Engineer: The target is a GYD domain superfamily protein.

Target sequence: MYKNPLKIFSNIVWFVVLSKLTDEGAKTLKEKPERVKEVNKELESYGVRVVYQFVTFGEYDFVNIVEVDRPENLLRALIEINSRGSVRTTTLYAFPVDEAIKALKSQT

Starting nanobody sequence: QLQLVESGGGLVQAGGSLRLSCTASGSIVRAGWFRQGPGKEREFVAYILWNMGTTYYADSVKGRFTISRDNAKNTLYLQMNSLKSEDTAVYYCAASTIESPNKTVWGKGTRVTVSS

Modelled complex:
């Protein structure tokens, strides 16, 4: 649980989640496209917040930009989602660009 | 850089309603409302993920307050209904940009006073 309300906008970890639909996932999406919104709501219950979401053409079918307070939140969500056989995900740890620039200029 | 201007505060009787606005000068990835009552620490009220529209509320305001945004006007709103004396506070707009999403920009605040 988030104890300090002023931290709700700080110490956020970002990921890019790339998804490929399986044959079963593609059939489900065709028949019930609103299922995407149901999955987003489920991700919320794991503490995974979808900030941007795109359906894409090409090697991947979805691009999700997500944020979490802790990386473990995404781990649990991805294991559950992938275990259903509807998608396979590839996940990239992401730095917001200004944070990346700051990190490259800093002295440890 | 991102600037936030709140408006809509004022004096209202308990049980009444008030709508706060916050106009932003740049792009937003998330935005919200915080408040600080007399002699109290600043507390979270509500926030919204700008693009997806997903909303979050403090338990103390659920069912009474509604956060929303208007993309075309780059404006955040807080509709406050069924106001209580405990809602008396300075209300602050807060937001972050996609370029620095973990840095919070704060407005100067707007005062809400709920009289009994």
């Amino acid at each position: 649980m988030y104890k300090n309300p002023l931290k709700i906008f700080s110490n956020i970890v970002w990921f890019v989640v790339l998804s490929k639909l399986t044959d079963e996932g593609a059939k489900t999406l065709k028949e019930k496209p609103e299922r995407v919104k149901e999955v987003n709501k489920e991700l919320e219950s794991y503490g995974v917040r979808v900030v941007y979401q795109f359906v894409t053409f090409g090697e991947y079918d979805f691009v999700n930009i997500v944020e979490v307070d802790r990386p473990e939140n995404l781990l649990r969500a991805l294991i559950e989602i992938n275990s259903r056989g509807s998608v396979r995900t590839t996940t990239l740890y992401a730095f917001p660009v200004d944070e990346a620039i700051k990190a490259l200029k800093s002295q440890t | 850089q991102l600037q936030l201007v709140e408006s809509g505060g004022g004096l209202v009787q308990a049980g009444g309603s008030l709508r706060l606005s916050c106009t932003a000068s740049g792009s937003i990835v998330r935005a919200g409302w915080f408040r600080q009552g007399p002699g109290k620490e600043r507390e979270f009220v509500a926030y919204i993920l700008w693009n997806m529209g997903t909303t979050y509320y403090a338990d103390s305001v659920k069912g009474r307050f509604t956060i929303s945004r208007d993309n075309a006007k780059n404006t955040l709103y807080l509709q406050m209904n069924s106001l209580k004396s405990e809602d008396t506070a300075v209300y602050y707009c807060a937001a972050s940009t996609i370029e620095s999403p973990n840095k919070t920009v704060w407005g100067k605040g707007t005062r809400v006073t709920v009289s009994s």

Analyst: Nothing here has been measured, so every structure and every change in binding is a computed prediction.

Engineer: The first candidate puts M52L in the binder. How does it fare?

Analyst: It is expected to be a weaker binder than the starting design, which remains the incumbent. Binder M52 lies against a target strand, touching V50, V51, Y52 and Q53. With leucine, no reliable bound arrangement emerges. Methionine's flexible, unbranched chain may follow this surface more easily.

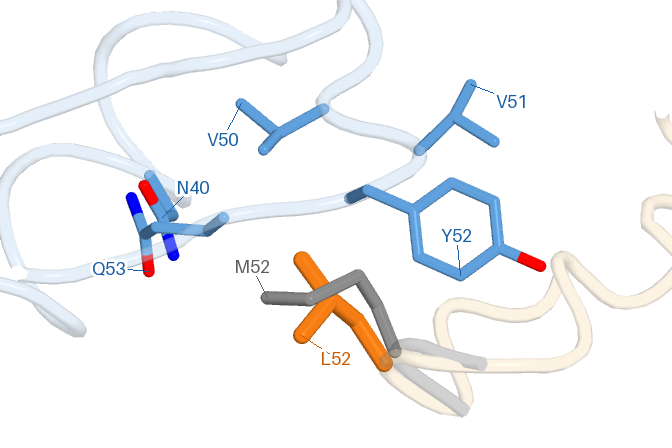
M52L, with the old side chain in gray, the new one in orange, and target N40, V50, V51, Y52 and Q53 in blue. Each close-up shows one of several predicted models, with close polar atoms joined by dashes; a bond that most other predictions lack is treated as absent in the text.

Engineer: What about R30M+S96I?

Analyst: The prediction is a weaker binder. Binder R30 rests on target F9 and forms a salt bridge with target E67, while binder S96 only grazes F9. Methionine removes a charge and isoleucine adds bulk, but the new contacts are uncertain, and neither mutation can be blamed alone.

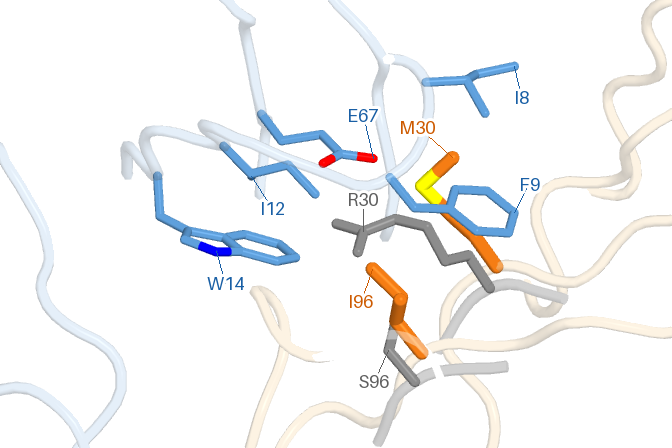
R30M+S96I near target I8, F9, I12, W14 and E67.

Engineer: And N102S?

Analyst: Predicted binding is about the same, so the incumbent stays. Serine keeps the hydrogen bond to target E99 but gives up asparagine's packing on target S10 and I12 and its bond to the I12 backbone. Binder F34 also loses target P5. Those contacts appear dispensable here.

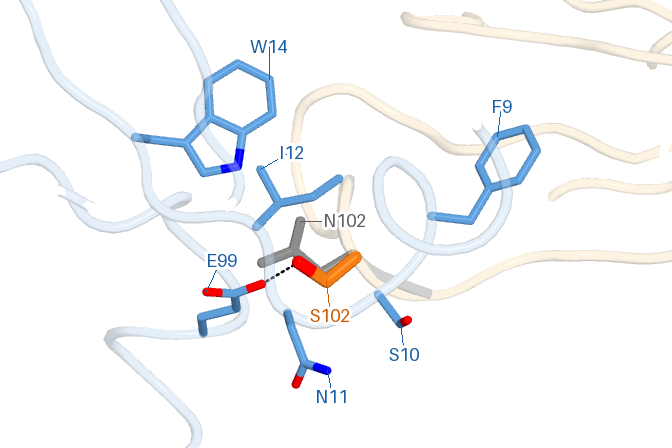
N102S alongside target S10, I12, W14 and E99.

Engineer: How does N51Q+M52N compare?

Analyst: This candidate is expected to bind more weakly. In the incumbent, binder N51 touches target Y52, and binder M52 covers the strand around it. The mutant cannot be placed with confidence. A short, polar asparagine plausibly covers that largely hydrophobic patch poorly, though the longer side chain at binder position 51 could also contribute.

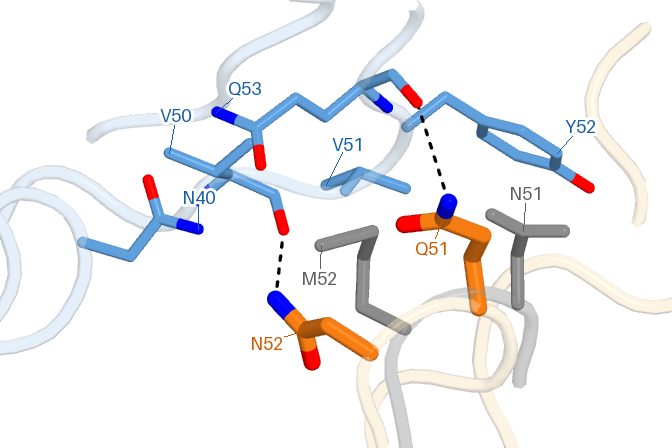
N51Q+M52N with target V50, V51, Y52 and Q53.

Engineer: What does L49R do?

Analyst: A far weaker binder is expected. Binder L49 sits at the edge of contact with target R49, V50 and E67, and the arginine version finds no convincing fit. Although the target offers a glutamate nearby, a long, positive side chain may crowd the site or be repelled by target R49.

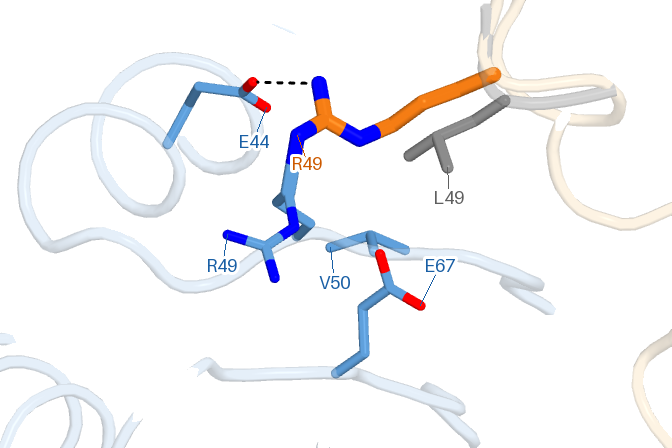
L49R among target E44, R49, V50 and E67.

Engineer: What happens with M52Y?

Analyst: It comes out as a weaker binder in the prediction. Methionine's packing along target V50 to Q53 gives way to an uncertain complex. Tyrosine offers plenty of nonpolar surface, so, taken with leucine, it suggests that shape and flexibility matter as well as hydrophobicity.

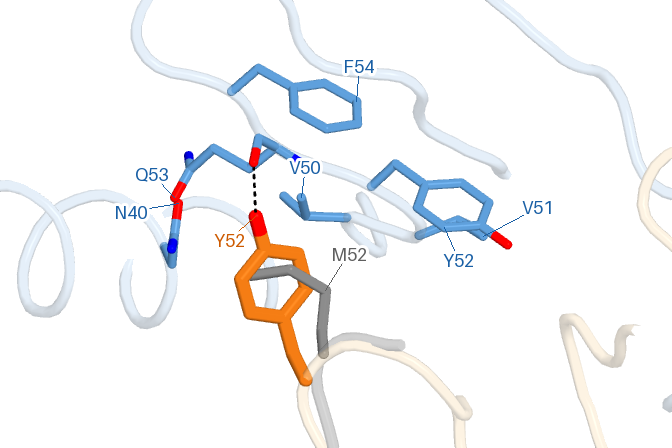
M52Y beside target V50, V51, Y52, Q53 and F54.

Engineer: And the binder mutation E99M?

Analyst: Expected binding is essentially unchanged, and the mutation is not kept. Both residues make a backbone-to-backbone hydrogen bond with target D98. That bond uses no side-chain atoms, which probably explains the tolerance.

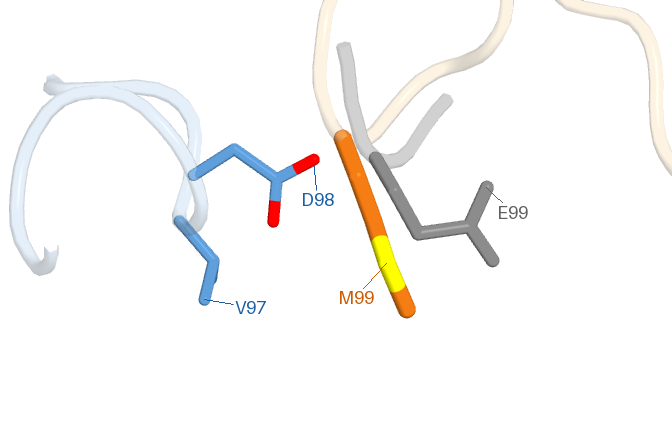
Binder E99M next to target V97 and D98.

Engineer: Where does N51L+S96A land?

Analyst: It is predicted to be a weaker binder. Binder N51 touches target Y52 and binder S96 skims target F9, and both become nonpolar. Being near aromatic rings might seem to favor that, but there is no dependable bound structure to explain the result or separate the mutations.

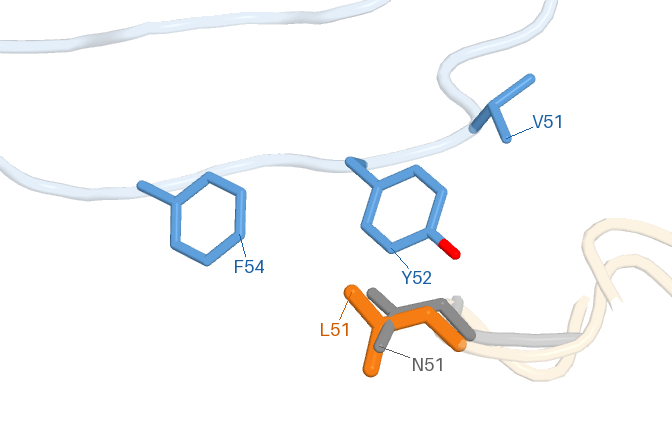
N51L with target V51, Y52 and F54.

Engineer: What about M52E?

Analyst: Binding is expected to be much weaker, with no trustworthy placement on the target. Glutamate brings a charge to where methionine lies on target V50, V51, Y52 and Q53. Stripping water from a carboxylate to cover that patch is likely to be costly.

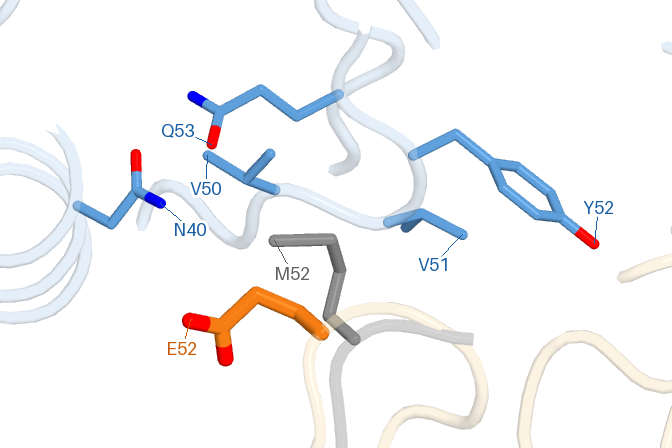
M52E near target N40, V50, V51, Y52 and Q53.

Engineer: How does S96L do?

Analyst: The expectation is a weaker binder. Serine only brushes target F9, and leucine's contacts cannot be assigned reliably. This single mutation shows that a lightly touching position can matter, perhaps because space is tight or the hydroxyl helps shape the binder's loop.

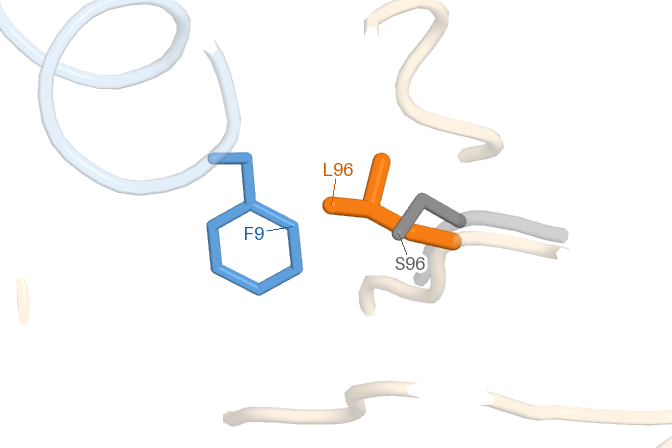
S96L beside target F9.

Engineer: And T54A?

Analyst: It is expected to bind about as well as the incumbent, which stays. Threonine and alanine both make only glancing contact with target E44. Elsewhere, binder E99 loses its backbone bond to target D98, and binder N102 stops packing against target I12, with no evident net cost.

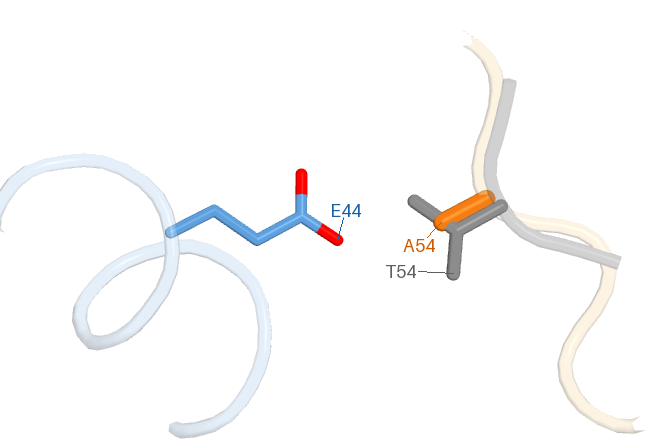
T54A beside target E44.

Engineer: What comes of P101L?

Analyst: This candidate is expected to be a stronger binder and becomes the incumbent. Like proline, leucine sits against target W14 and P96. Binder L49 gains packing on target V51, while binder I98 leaves target Y52 and binder E99 loses its backbone bond to target D98. Leucine may fill the nonpolar site better, or removing proline may let the loop settle differently.

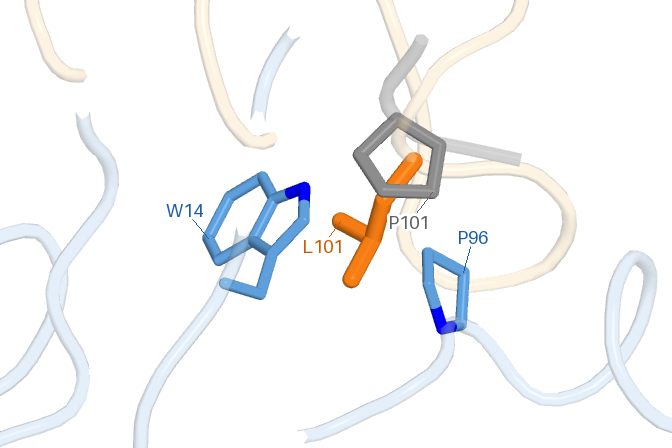
P101L with target W14 and P96.

Engineer: With P101L carried forward, what does I98V do?

Analyst: No real change in binding is predicted, so isoleucine stays. Binder I98 now has no consistent target partner, and valine just reaches target V97. Trimming such a peripheral side chain seems to matter little.

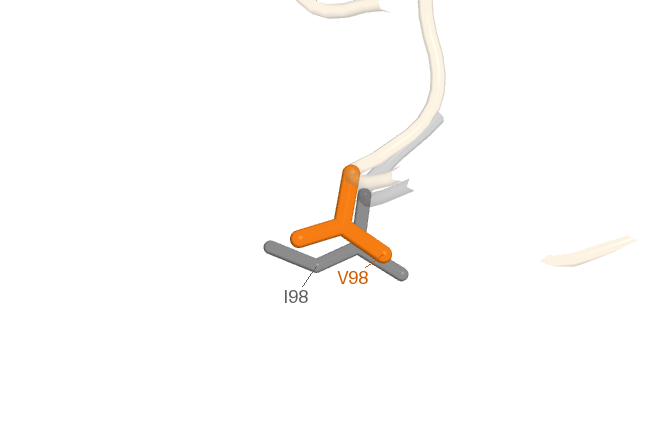
I98V, with no target residue close enough to be drawn.

Engineer: What about V29G+N102R?

Analyst: That pair is expected to make a far weaker binder. Binder V29 lightly touches target W14, V51 and Y52, while binder N102 hydrogen-bonds to target W14, E99 and the I12 backbone. The mutant's position on the target is unresolved. Glycine could loosen its loop, or arginine could be too large for a site that accepts asparagine and serine.

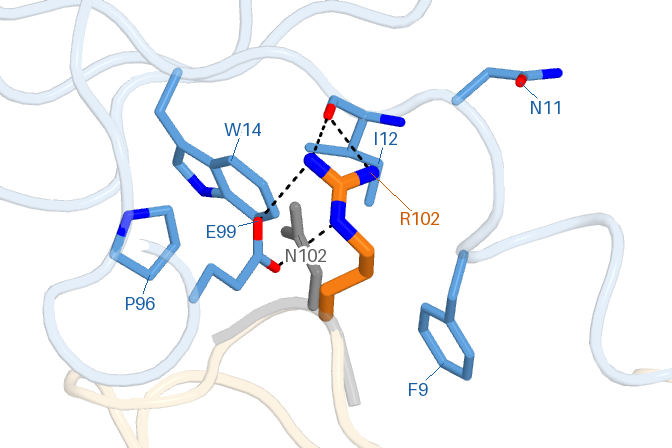
N102R among target F9, N11, I12, W14, P96 and E99.

Engineer: How does Y47F compare?

Analyst: A stronger binder is predicted, and Y47F joins P101L in the incumbent. The ring still lies on target I8 and F9, but the hydrogen bond to target R49 goes with the hydroxyl. That bond may not have repaid the cost of burying a polar group. Binder R30 also gains packing on target W14 and comes close to the like-charged target R49.

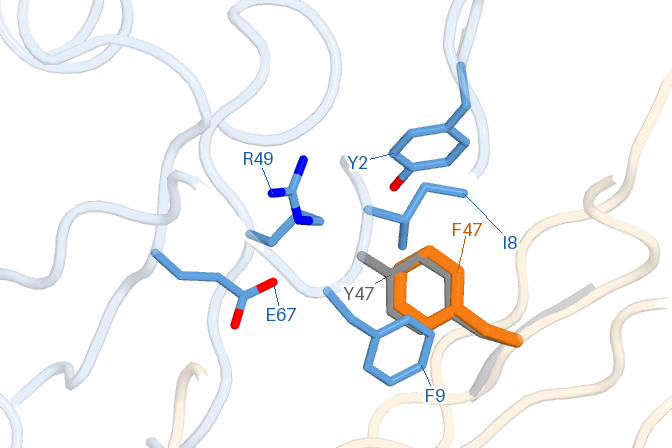
Y47F near target I8, F9, R49 and E67.

Engineer: And R30V+S100E?

Analyst: It is expected to be a much weaker binder. Valine keeps contact with target F9 but loses arginine's other target interactions, including the E67 salt bridge, the W14 packing and a bond to the I8 backbone. At binder position 100, a hydrogen bond to target D98 is replaced by a glutamate pressed against that aspartate. Repulsion there is a plausible cause, but the two mutations are not separated.

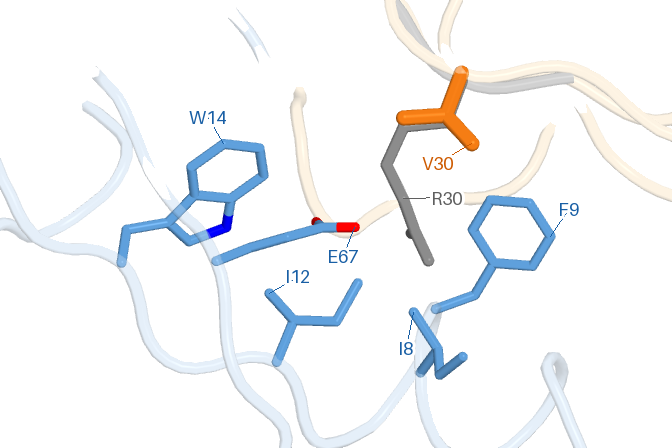
R30V with target I8, F9, I12, W14 and E67.

Engineer: What happens with R30E+N51F?

Analyst: The candidate is expected to be a stronger binder and takes over as incumbent. Binder F51 keeps asparagine's contact with target Y52 and also reaches target F54. The binder shifts, bringing its F47 onto target P5 and L6. Binder E30 loses arginine's contacts with target I8, F9 and W14, and faces target E67 with a like charge in place of the salt bridge. Aromatic packing and the new position may outweigh that repulsion, but neither mutation can be credited alone.

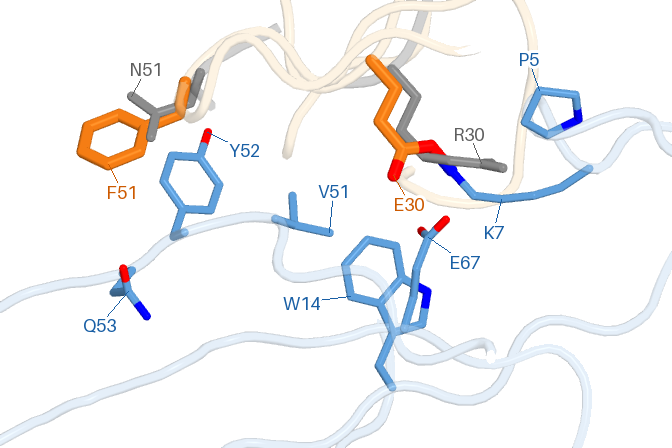
R30E+N51F with target P5, K7, W14, V51, Y52, Q53 and E67.

Engineer: Which design is best overall?

Analyst: The one carrying R30E+Y47F+N51F+P101L. It is expected to be a far stronger binder than the start, although its modelled interface is only moderately confident.

Final sequence: QLQLVESGGGLVQAGGSLRLSCTASGSIVEAGWFRQGPGKEREFVAFILWFMGTTYYADSVKGRFTISRDNAKNTLYLQMNSLKSEDTAVYYCAASTIESLNKTVWGKGTRVTVSS

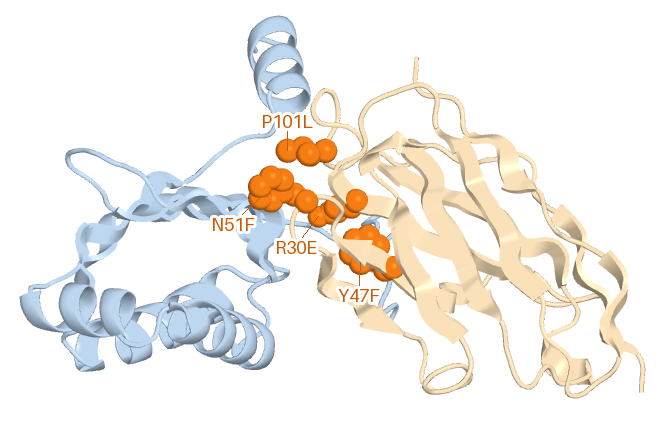
The whole final complex, with the target in pale blue, the binder in pale orange and the side chains that differ from the start as orange spheres.

Engineer: What does this target want from a binder?

Analyst: The predictions favor nonpolar coverage of several patches. Binder position 52 prefers flexible methionine along target V50 to Q53, over leucine, tyrosine and especially glutamate. Beside it, binder F51 meets target Y52 and F54, though its benefit is seen only together with R30E. Leucine at binder position 101 suits target W14 and P96. Binder F34, F44 and F47 cover the target loop from N4 to L6, with phenylalanine preferred to tyrosine at 47.

Around these patches, the favored design uses neutral hydrogen-bonding side chains: binder Y56 to target E44, binder S100 to target D98, binder T104 to the target L6 backbone, and binder N102 to target W14 and E99. Binder positions 54, 98 and 99 tolerate the mutations tried, as 102 does serine, and the salt bridge from position 30 is not required in the shifted arrangement.

The predictions argue against arginine at binder position 49 and leucine at 96. Less certainly, because the evidence comes from paired mutations, they also disfavor arginine at binder position 102 and an acidic side chain at 100, facing target D98.